Scientist: The target is a response regulator transcription factor from Mycobacterium sp., possibly just one domain of it.

Target sequence: LYAAAAEDAGAELARTDHPGEAIRHLNSAFDTYLQHEAITDARRVGRELRLLGVQRRIVRRPRPKTGWDSLTNSELKVVSLIAQGDSNRSVATQLHLSLYTVKNHVHNVFSKLGINSRAQLAQLMRGPG

Starting minibinder sequence: SNLSPEDKAALEELRAQLAFLKGNQDPFMEALRRRGYSPEELAKIKEYMFKTLDEMDAILDAQ

The predicted pose of the binder on its target:
């Protein structure tokens, strides 16, 4: 079942005065968006459900301690800017963070991903040798 | 060489970070997608990552 199709169906049913059926489709879309951690989409559907008298809360699961899903939104934003070629200083300016905070975020990101030193990164660049 | 030893080391470190991200691009892109990045934003990040690595390789090869 495709979440966007359910959302579109629910929105049309709400516009044509079928609120009970609209709620069913929108709840299905909301659940599917949450299952896939598409939080922005879940929020949008949640607002439409609220207009129909249904309150849904976004229940976030605890973040894992390691791996890609363990990165905070700030950490992931830092990494996304680095991926685009931004220097640590440019990232600090764009995010209104100190250079120290950016460097700490970079360290935490690679530690959480299992690369916990710059020596490990440098060794990967040189090969096993 | 046109780069100081300090600047070359910094560039090599960034190159390593980008190579790691490129080598792990599928889980990296999925993590961004889950946090609300649009398909257009994901494509842009990926394109710039490849371009930046190519530019760094060219600079380092010239050393």
């Amino acid at each position: 079942l495709y979440a966007a199709a359910a959302e579109d169906a629910g929105a049309e049913l709400a516009r044509t005065d079928h609120p009970g059926e609209a709620i069913r489709h929108l709840n299905s879309a909301f659940d599917t968006y949450l299952q896939h951690e598409a939080i922005t989409d879940a929020r949008r559907v949640g607002r439409e459900l609220r207009l129909l008298g249904v309150q849904r809360r976004i229940v976030r699961r605890p973040r894992p301690k390691t791996g890609w899903d363990s990165l905070t939104n700030s950490e992931l934003k830092v990494v996304s800017l680095i991926a685009q070629g931004d220097s640590n200083r440019s990232v600090a300016t764009q995010l209104h963070l100190s250079l120290y905070t950016v460097k700490n975020h970079v360290h935490n990101v690679f530690s959480k991903l299992g690369i916990n030193s710059r020596a490990q990164l440098a060794q990967l660049m040189r090969g096993p040798g | 060489s046109n780069l100081s030893p300090e600047d070359k080391a910094a560039l090599e470190e960034l190159r390593a970070q980008l190579a790691f991200l490129k080598g792990n691009q599928d889980p990296f892109m999925e993590a961004l997608r889950r946090r609300g990045y649009s398909p257009e934003e994901l494509a842009k990040i990926k394109e710039y990552m490849f371009k930046t690595l190519d530019e760094m390789d060219a600079i380092l090869d010239a050393q």

All structures and binding outcomes here are computed rather than measured. What does P27W do to the binder?

Colleague: The modelled interface deteriorates sharply. The binder's Pro27, in helix 2, rests against the target's Trp68, and with tryptophan there the design has no reliable placement on the target. The big indole ring may not fit where the compact proline sat.

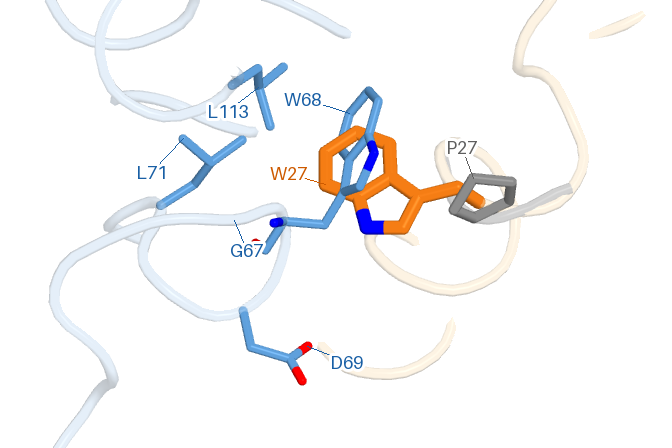
P27W overlaid on the earlier pose near the target's Trp68, Asp69 and Leu113, with the old side chain gray, the new one orange and target residues blue. Throughout, dashed lines are the polar contacts of just the one model drawn; the text follows the consensus of the predictions, so the two can differ.

Scientist: What about M49V?

Colleague: That is predicted to weaken binding greatly. The binder's Met49, in helix 3, touches the target's Ala83 and shares a backbone-to-backbone hydrogen bond with it. The valine design has no dependable pose, perhaps because a short, branched side chain reaches less far and suits a helix less well.

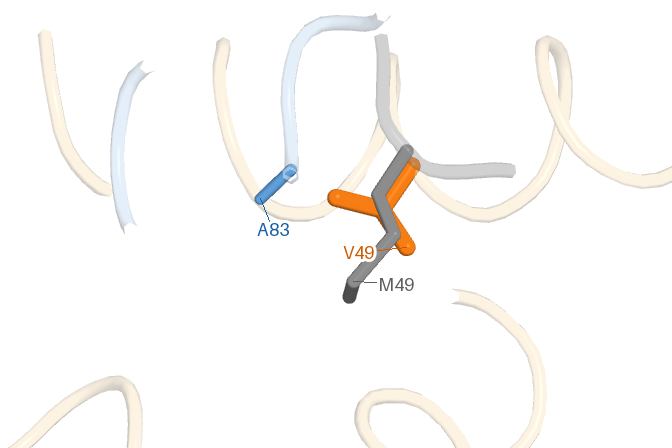
M49V overlaid on the earlier pose beside the target's Ala83.

Scientist: And reversing a charge with R35E?

Colleague: The design is far less likely to bind, by the model. In helix 2, the binder's Arg35 hydrogen-bonds to the target's Asn73 and Leu71 backbone, and lies against Leu76. It also sits near the target's Arg63, so glutamate might seem attractive, yet no clear pose emerges. Arginine's hydrogen bonds probably outweigh that repulsion.

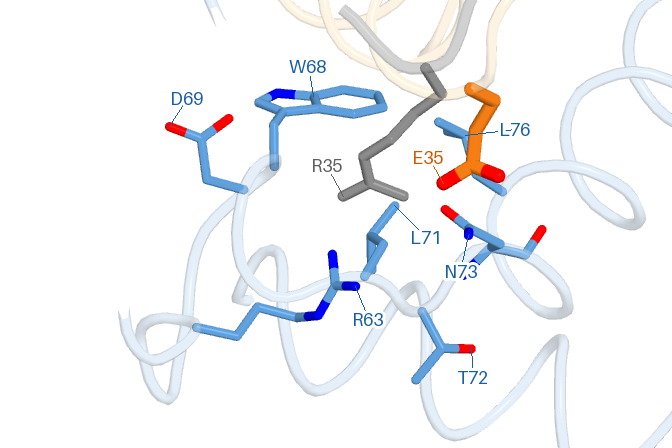
R35E overlaid on the earlier pose among the target's Arg63, Leu71, Asn73 and Leu76.

Scientist: How does R35K compare with the incumbent?

Colleague: It is also predicted to impair binding severely, and the placement is again uncertain. Lysine keeps the positive charge, so charge alone is not enough. I infer that the reach and multiple hydrogen-bond donors of arginine's guanidinium group matter here.

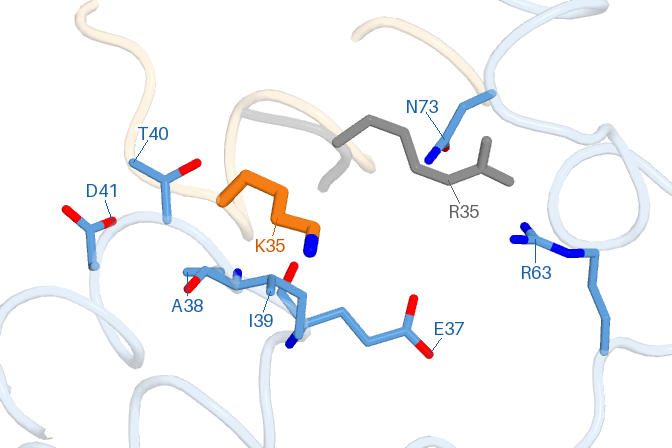
R35K overlaid on the earlier pose, with the target's Asp41, Arg63 and Asn73.

Scientist: What happens with L21N?

Colleague: The modelled interface suffers badly. The binder's Leu21, in helix 1, covers the target's Val79 and Ala83, whereas the asparagine design finds no convincing position. A polar amide is probably a poor match for that greasy surface.

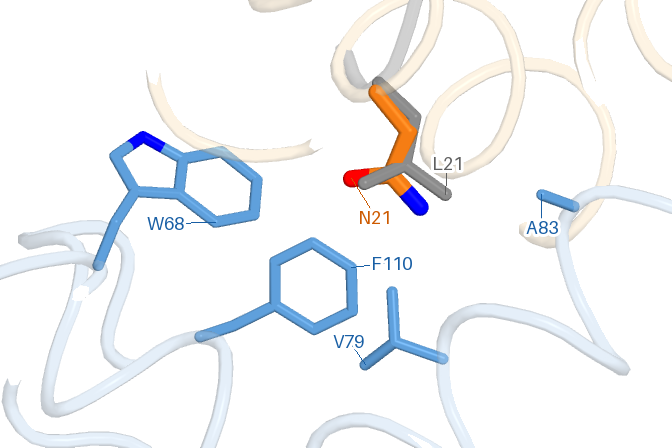
L21N overlaid on the earlier pose near the target's Trp68, Val79, Ala83 and Phe110.

Scientist: And I45L?

Colleague: Binding is predicted to weaken. The binder's Ile45, in helix 3, leans on the target's Gln84, and with leucine the pose becomes doubtful. The two residues are isomers, so branching may matter, though this contact does little to explain the result.

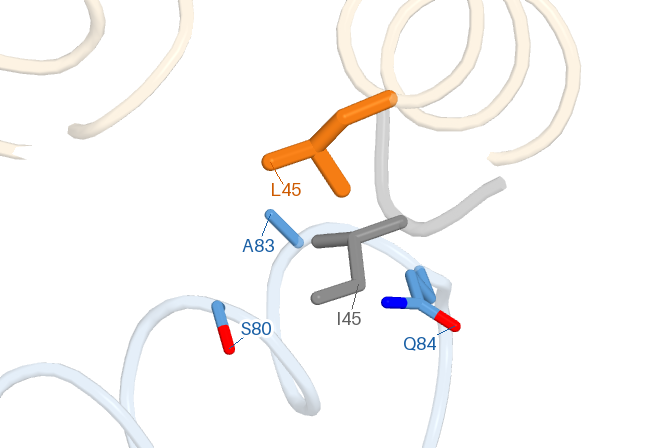
I45L beside the target's Ser80, Ala83 and Gln84.

Scientist: What does the model make of Y37F?

Colleague: It makes the design less likely to bind. The binder's Tyr37, in the loop after helix 2, touches the target's Ser80 and hydrogen-bonds to it. Phenylalanine keeps the ring but lacks the hydroxyl, and its design is not reliably placed, which suggests that the hydrogen bond helps the starting design.

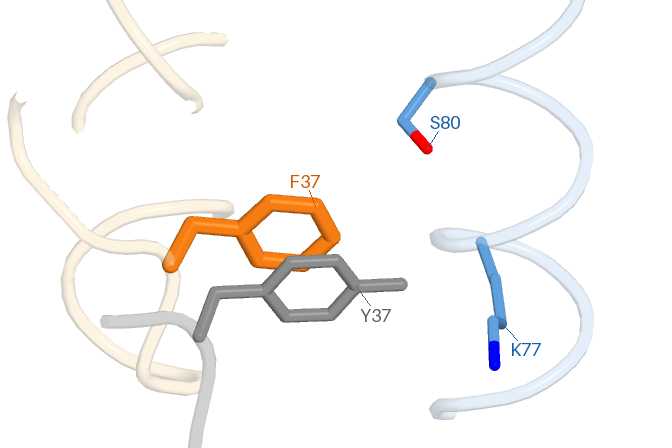
Y37F near the target's Lys77 and Ser80.

Scientist: Suppose E12R, R15N and R35M come together.

Colleague: The modelled interface deteriorates greatly, leaving no trustworthy pose. The binder's Glu12 and Arg15, in helix 1, only graze the target's Met125. Methionine at binder position 35 cannot reproduce arginine's hydrogen bonds, making it a plausible cause, but the changes are not separated.

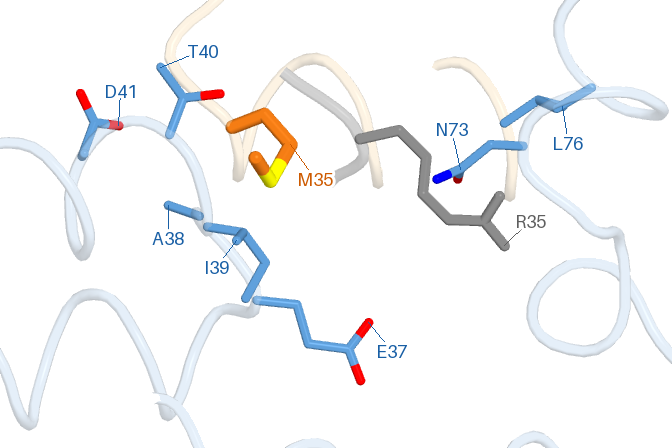
R35M overlaid on the earlier pose, with the target's Asp41, Asn73 and Leu76.

Scientist: How about F20V, N24V and P27I?

Colleague: Together they are predicted to impair binding heavily. The binder's Phe20, in helix 1, nestles against the target's Phe110, Leu113 and Ile115. Its loop residue Asn24 brushes the target's Trp68, which Pro27 also contacts. The new design has no settled position. Valine may underfill the space left by the phenyl ring, though any of these changes could contribute.

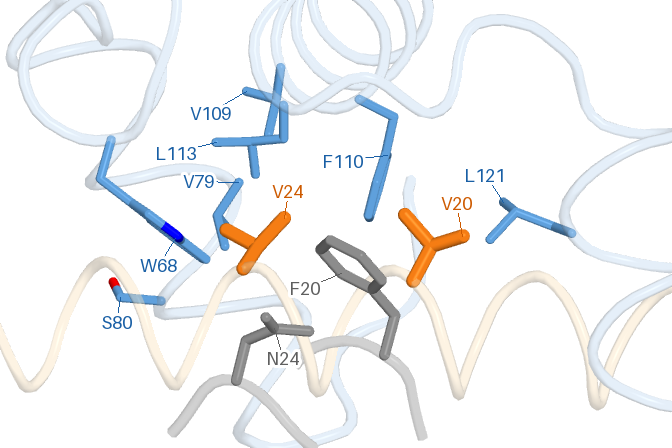
F20V and N24V overlaid on the earlier pose near the target's Trp68, Phe110 and Leu113.

Scientist: And R34A on its own?

Colleague: A large loss of binding is predicted. The binder's Arg34, in helix 2, forms a salt bridge with the target's Asp69. Alanine has neither the charge nor the reach for that, which probably explains why the model cannot place this design with confidence.

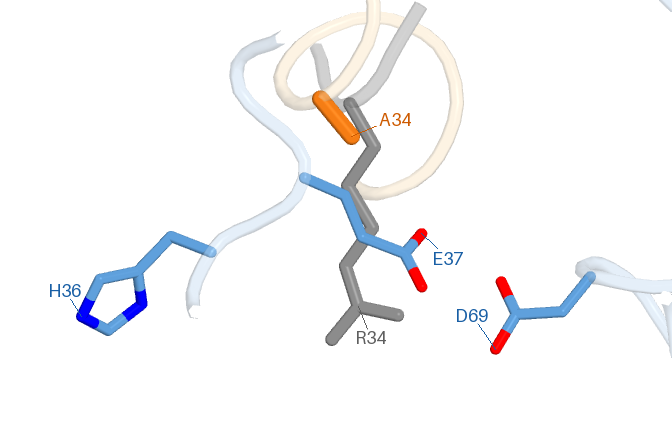
R34A overlaid on the earlier pose, with the target's His36, Glu37 and Asp69.

Scientist: What comes of E13H, R34K and Y48T?

Colleague: The modelled interface improves greatly, and this design becomes the incumbent. The binder's Glu13, in helix 1, had no consistent contact. His13 lies along the target's Leu124 to Gly127 and hydrogen-bonds to the backbone of Leu124 and Arg126. The binder's Lys34 keeps the salt bridge to Asp69, and Thr48, in helix 3, touches the target's Gln84 as tyrosine did.

Scientist: Does anything else shift?

Colleague: The binder's Ala10 now meets the target's Pro128, and its Gln17 hydrogen-bonds to the Leu124 backbone. Its Met49 loses the backbone bond to Ala83, and its Thr52 leaves the target's Gly85. Histidine's ring, able both to pack and to hydrogen-bond, is a tempting explanation, but no design isolates it. All three changes carry forward.

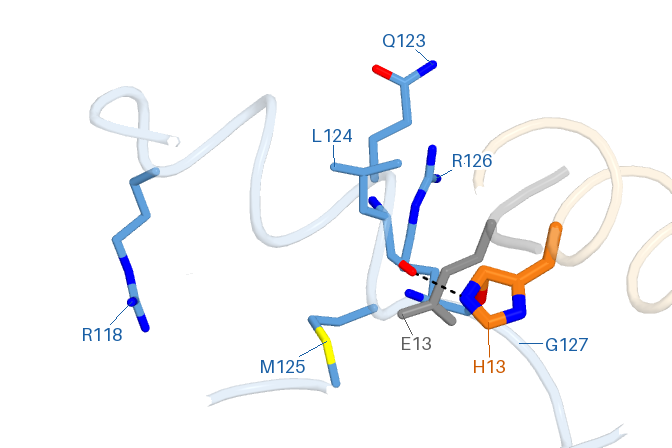
E13H beside the target's Leu124, Met125, Arg126 and Gly127.

Scientist: From there, what do Q17F, L18W and K34Y do?

Colleague: They make binding much less likely, by the model, and the pose is unresolved. In helix 1, the binder's Gln17 contacts the target's Ile82, Phe110 and Leu124, and its Leu18 contacts Ile82 and Ala83. Phenylalanine cannot make glutamine's side-chain hydrogen bonds, tryptophan may crowd the site, and tyrosine cannot form the salt bridge to Asp69. Their shares of the loss are unknown.

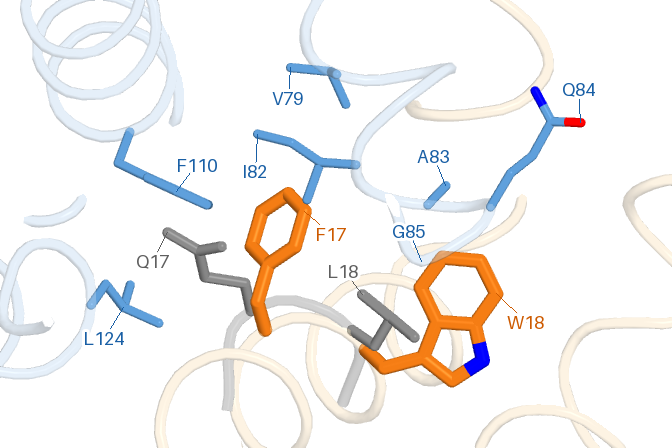
Q17F and L18W overlaid on the earlier pose near the target's Ile82, Ala83, Phe110 and Leu124.

Scientist: And F28Y?

Colleague: It is predicted to weaken binding substantially. In helix 2, the binder's Tyr28 touches the target's Trp68, Val79 and Ala83, just as phenylalanine did. Elsewhere, the binder's Leu21 gains contact with Ile82, while its Ala31 loses Leu76 and its Ile45 loses Gln84. These shifts hardly explain so large a drop, though burying a hydroxyl in a nonpolar patch could be costly.

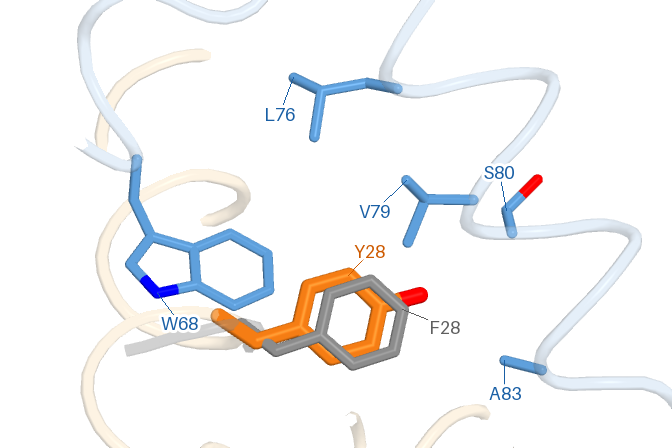
F28Y among the target's Trp68, Leu76, Val79 and Ala83.

Scientist: How does a design with L18E, A31R and T48S fare?

Colleague: Its modelled interface is far poorer, with no credible placement. The binder's Leu18 and Ala31 both face nonpolar surface, the latter meeting the target's Trp68 and Leu76 from helix 2, so charges may be unwelcome there. Serine also removes a methyl group from Thr48, next to the target's Gln84. No single change can be blamed.

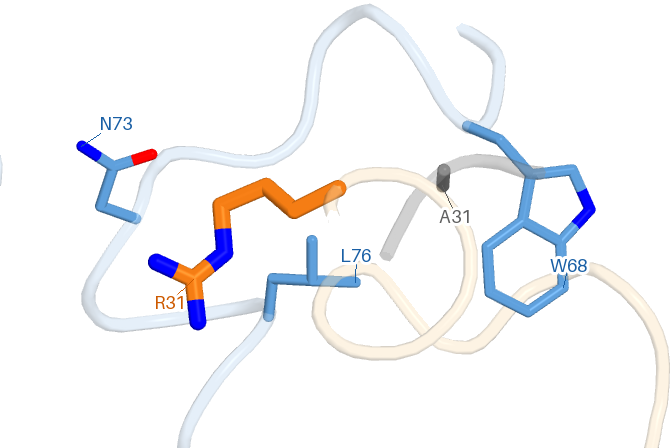
A31R overlaid on the earlier pose near the target's Trp68, Asn73 and Leu76.

Scientist: What about F20L?

Colleague: That change is predicted to impair binding strongly. The incumbent's Phe20 sits against the target's Phe110, Leu113, Ile115 and Leu124, while the leucine design cannot be positioned reliably. Being hydrophobic seems insufficient, and the site probably needs the broad, flat ring.

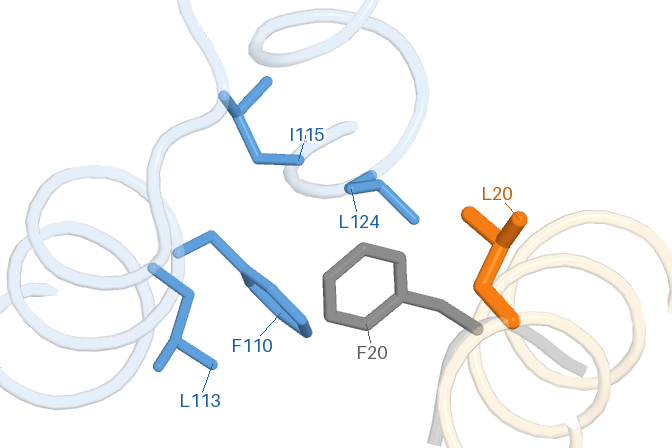
F20L overlaid on the earlier pose among the target's Phe110, Leu113, Ile115 and Leu124.

Scientist: And L21F?

Colleague: It is predicted to strengthen binding, and it joins the incumbent. The binder's Phe21 keeps leucine's contacts with the target's Val79 and Ala83 and also reaches Trp68 and Phe110. The binder's Ala10, His13 and Phe20 lose touch with Pro128, Gly127 and Leu124, respectively. Fuller coverage of the hydrophobic patch apparently outweighs that, which fits the loss seen with asparagine.

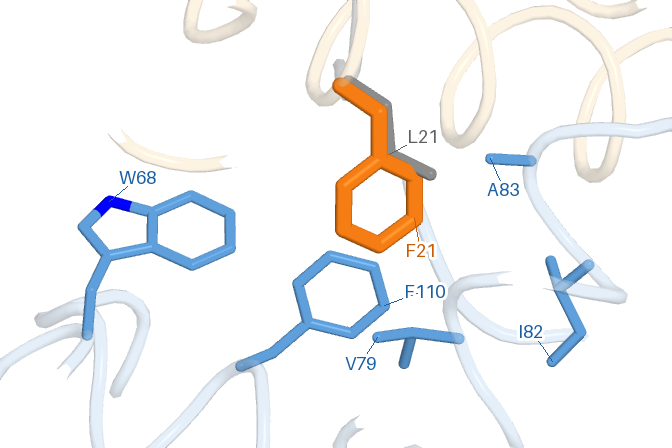
L21F among the target's Trp68, Val79, Ala83 and Phe110.

Scientist: What does L14H do?

Colleague: The design is more likely to bind, by the model, and becomes the incumbent. The binder's Leu14, in helix 1, simply touched the target's Gly85. His14 retains that contact and adds hydrogen bonds to the backbone of the target's Ile82 and Asp86. Its ring nitrogens probably satisfy exposed backbone groups that leucine could not.

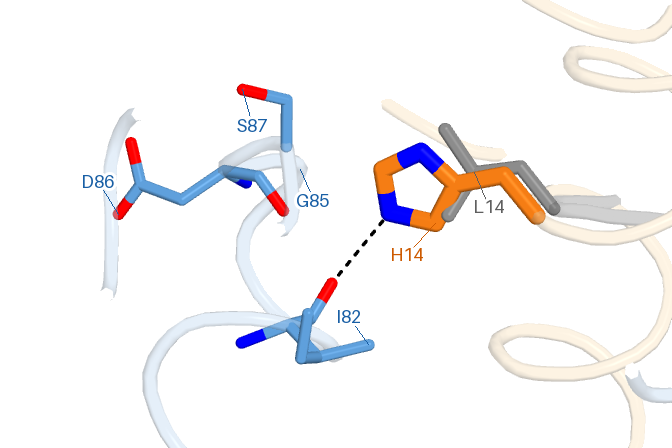
L14H beside the target's Ile82, Gly85 and Asp86.

Scientist: And E6Q, L18W and R35L together?

Colleague: The modelled interface deteriorates steeply. Binder position 6 makes no lasting contact either way, and Trp18 touches the target's Ala83 as leucine did. The binder's Leu35 lies against Asn73 and Leu76, escaping the repulsion from Arg63 but losing the hydrogen bonds to Leu71 and Asn73.

The binder's His13 gains backbone bonds to Leu124 and Arg126, and its Leu32 meets Ser80. However, its His14 loses the Ile82 bond and Gly85 contact, and its Ala31 leaves Trp68. Losing arginine fits the earlier results at position 35, though it is not isolated here.

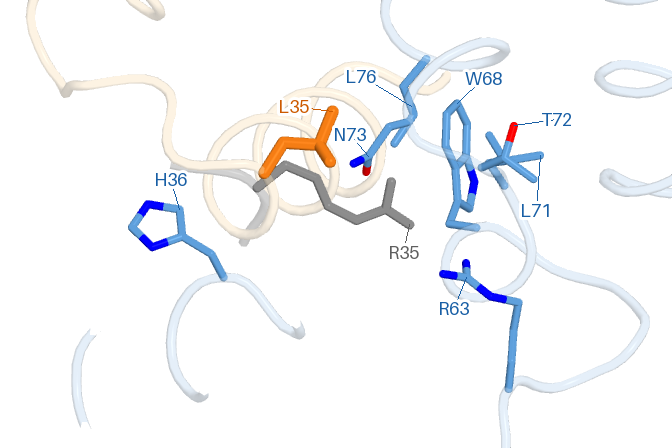
R35L near the target's Arg63, Leu71, Asn73 and Leu76.

Scientist: What of A16L, F20A and R33E?

Colleague: Binding is predicted to weaken drastically, and no firm pose is found. The binder's Ala16, in helix 1, touches the target's Gln123, while its Arg33, in helix 2, has no stable contact. Alanine at position 20 removes the ring from the target's Phe110, Leu113 and Ile115. That is a likely cause given F20L, although the other changes may contribute.

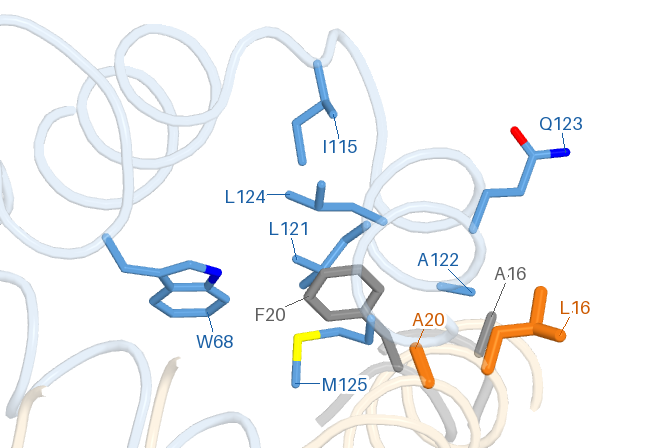
F20A and A16L, with the target's Ile115, Leu121, Gln123 and Leu124.

Scientist: Which design is best overall?

Colleague: The one carrying E13H, L14H, L21F, R34K and Y48T. It has a confidently modelled interface and is predicted to bind far better than the starting design.

Final sequence: SNLSPEDKAALEHHRAQLAFFKGNQDPFMEALRKRGYSPEELAKIKETMFKTLDEMDAILDAQ

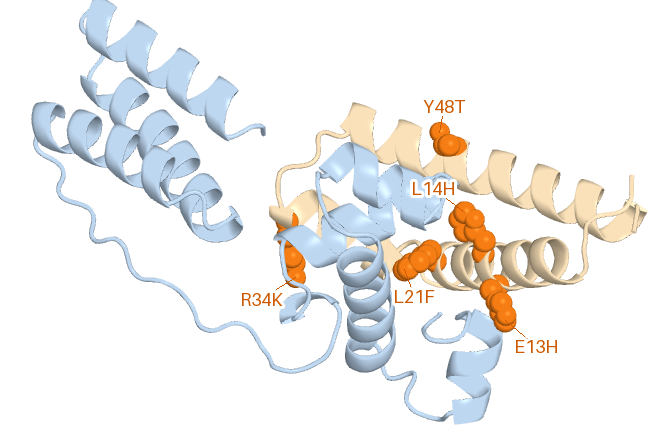
The whole final complex, with the target pale blue, the binder pale orange and side chains that differ from the start shown as orange spheres.

Scientist: So what does this target want from a binder?

Colleague: The predictions favor an aromatic core, with the binder's Phe20, Phe21 and Phe28 covering the target's Trp68, Val79, Ala83, Phe110, Leu113 and Ile115. Beside it they favor compact Pro27 and Ala31, with Met49 and Ile45 against the target's Ala83 and Gln84.

Around that core, they favor specific polar partners. Binder position 34 suits a positive charge facing the target's Asp69, and position 35 suits arginine for Leu71 and Asn73. His14 bonds to the target's backbone at Ile82 and Asp86. His13 ends up bonding to the backbone at Ala122 and Gln123, and Gln17 at Leu124, though neither is tested alone. The Tyr37 hydroxyl seems useful at the start, but it is not among the final contacts.

The predictions argue against shrinking the binder's Phe20, adding polar groups at 21 or 28, putting a bulky ring at 27, removing the charge at 34, or replacing Arg35, even with lysine.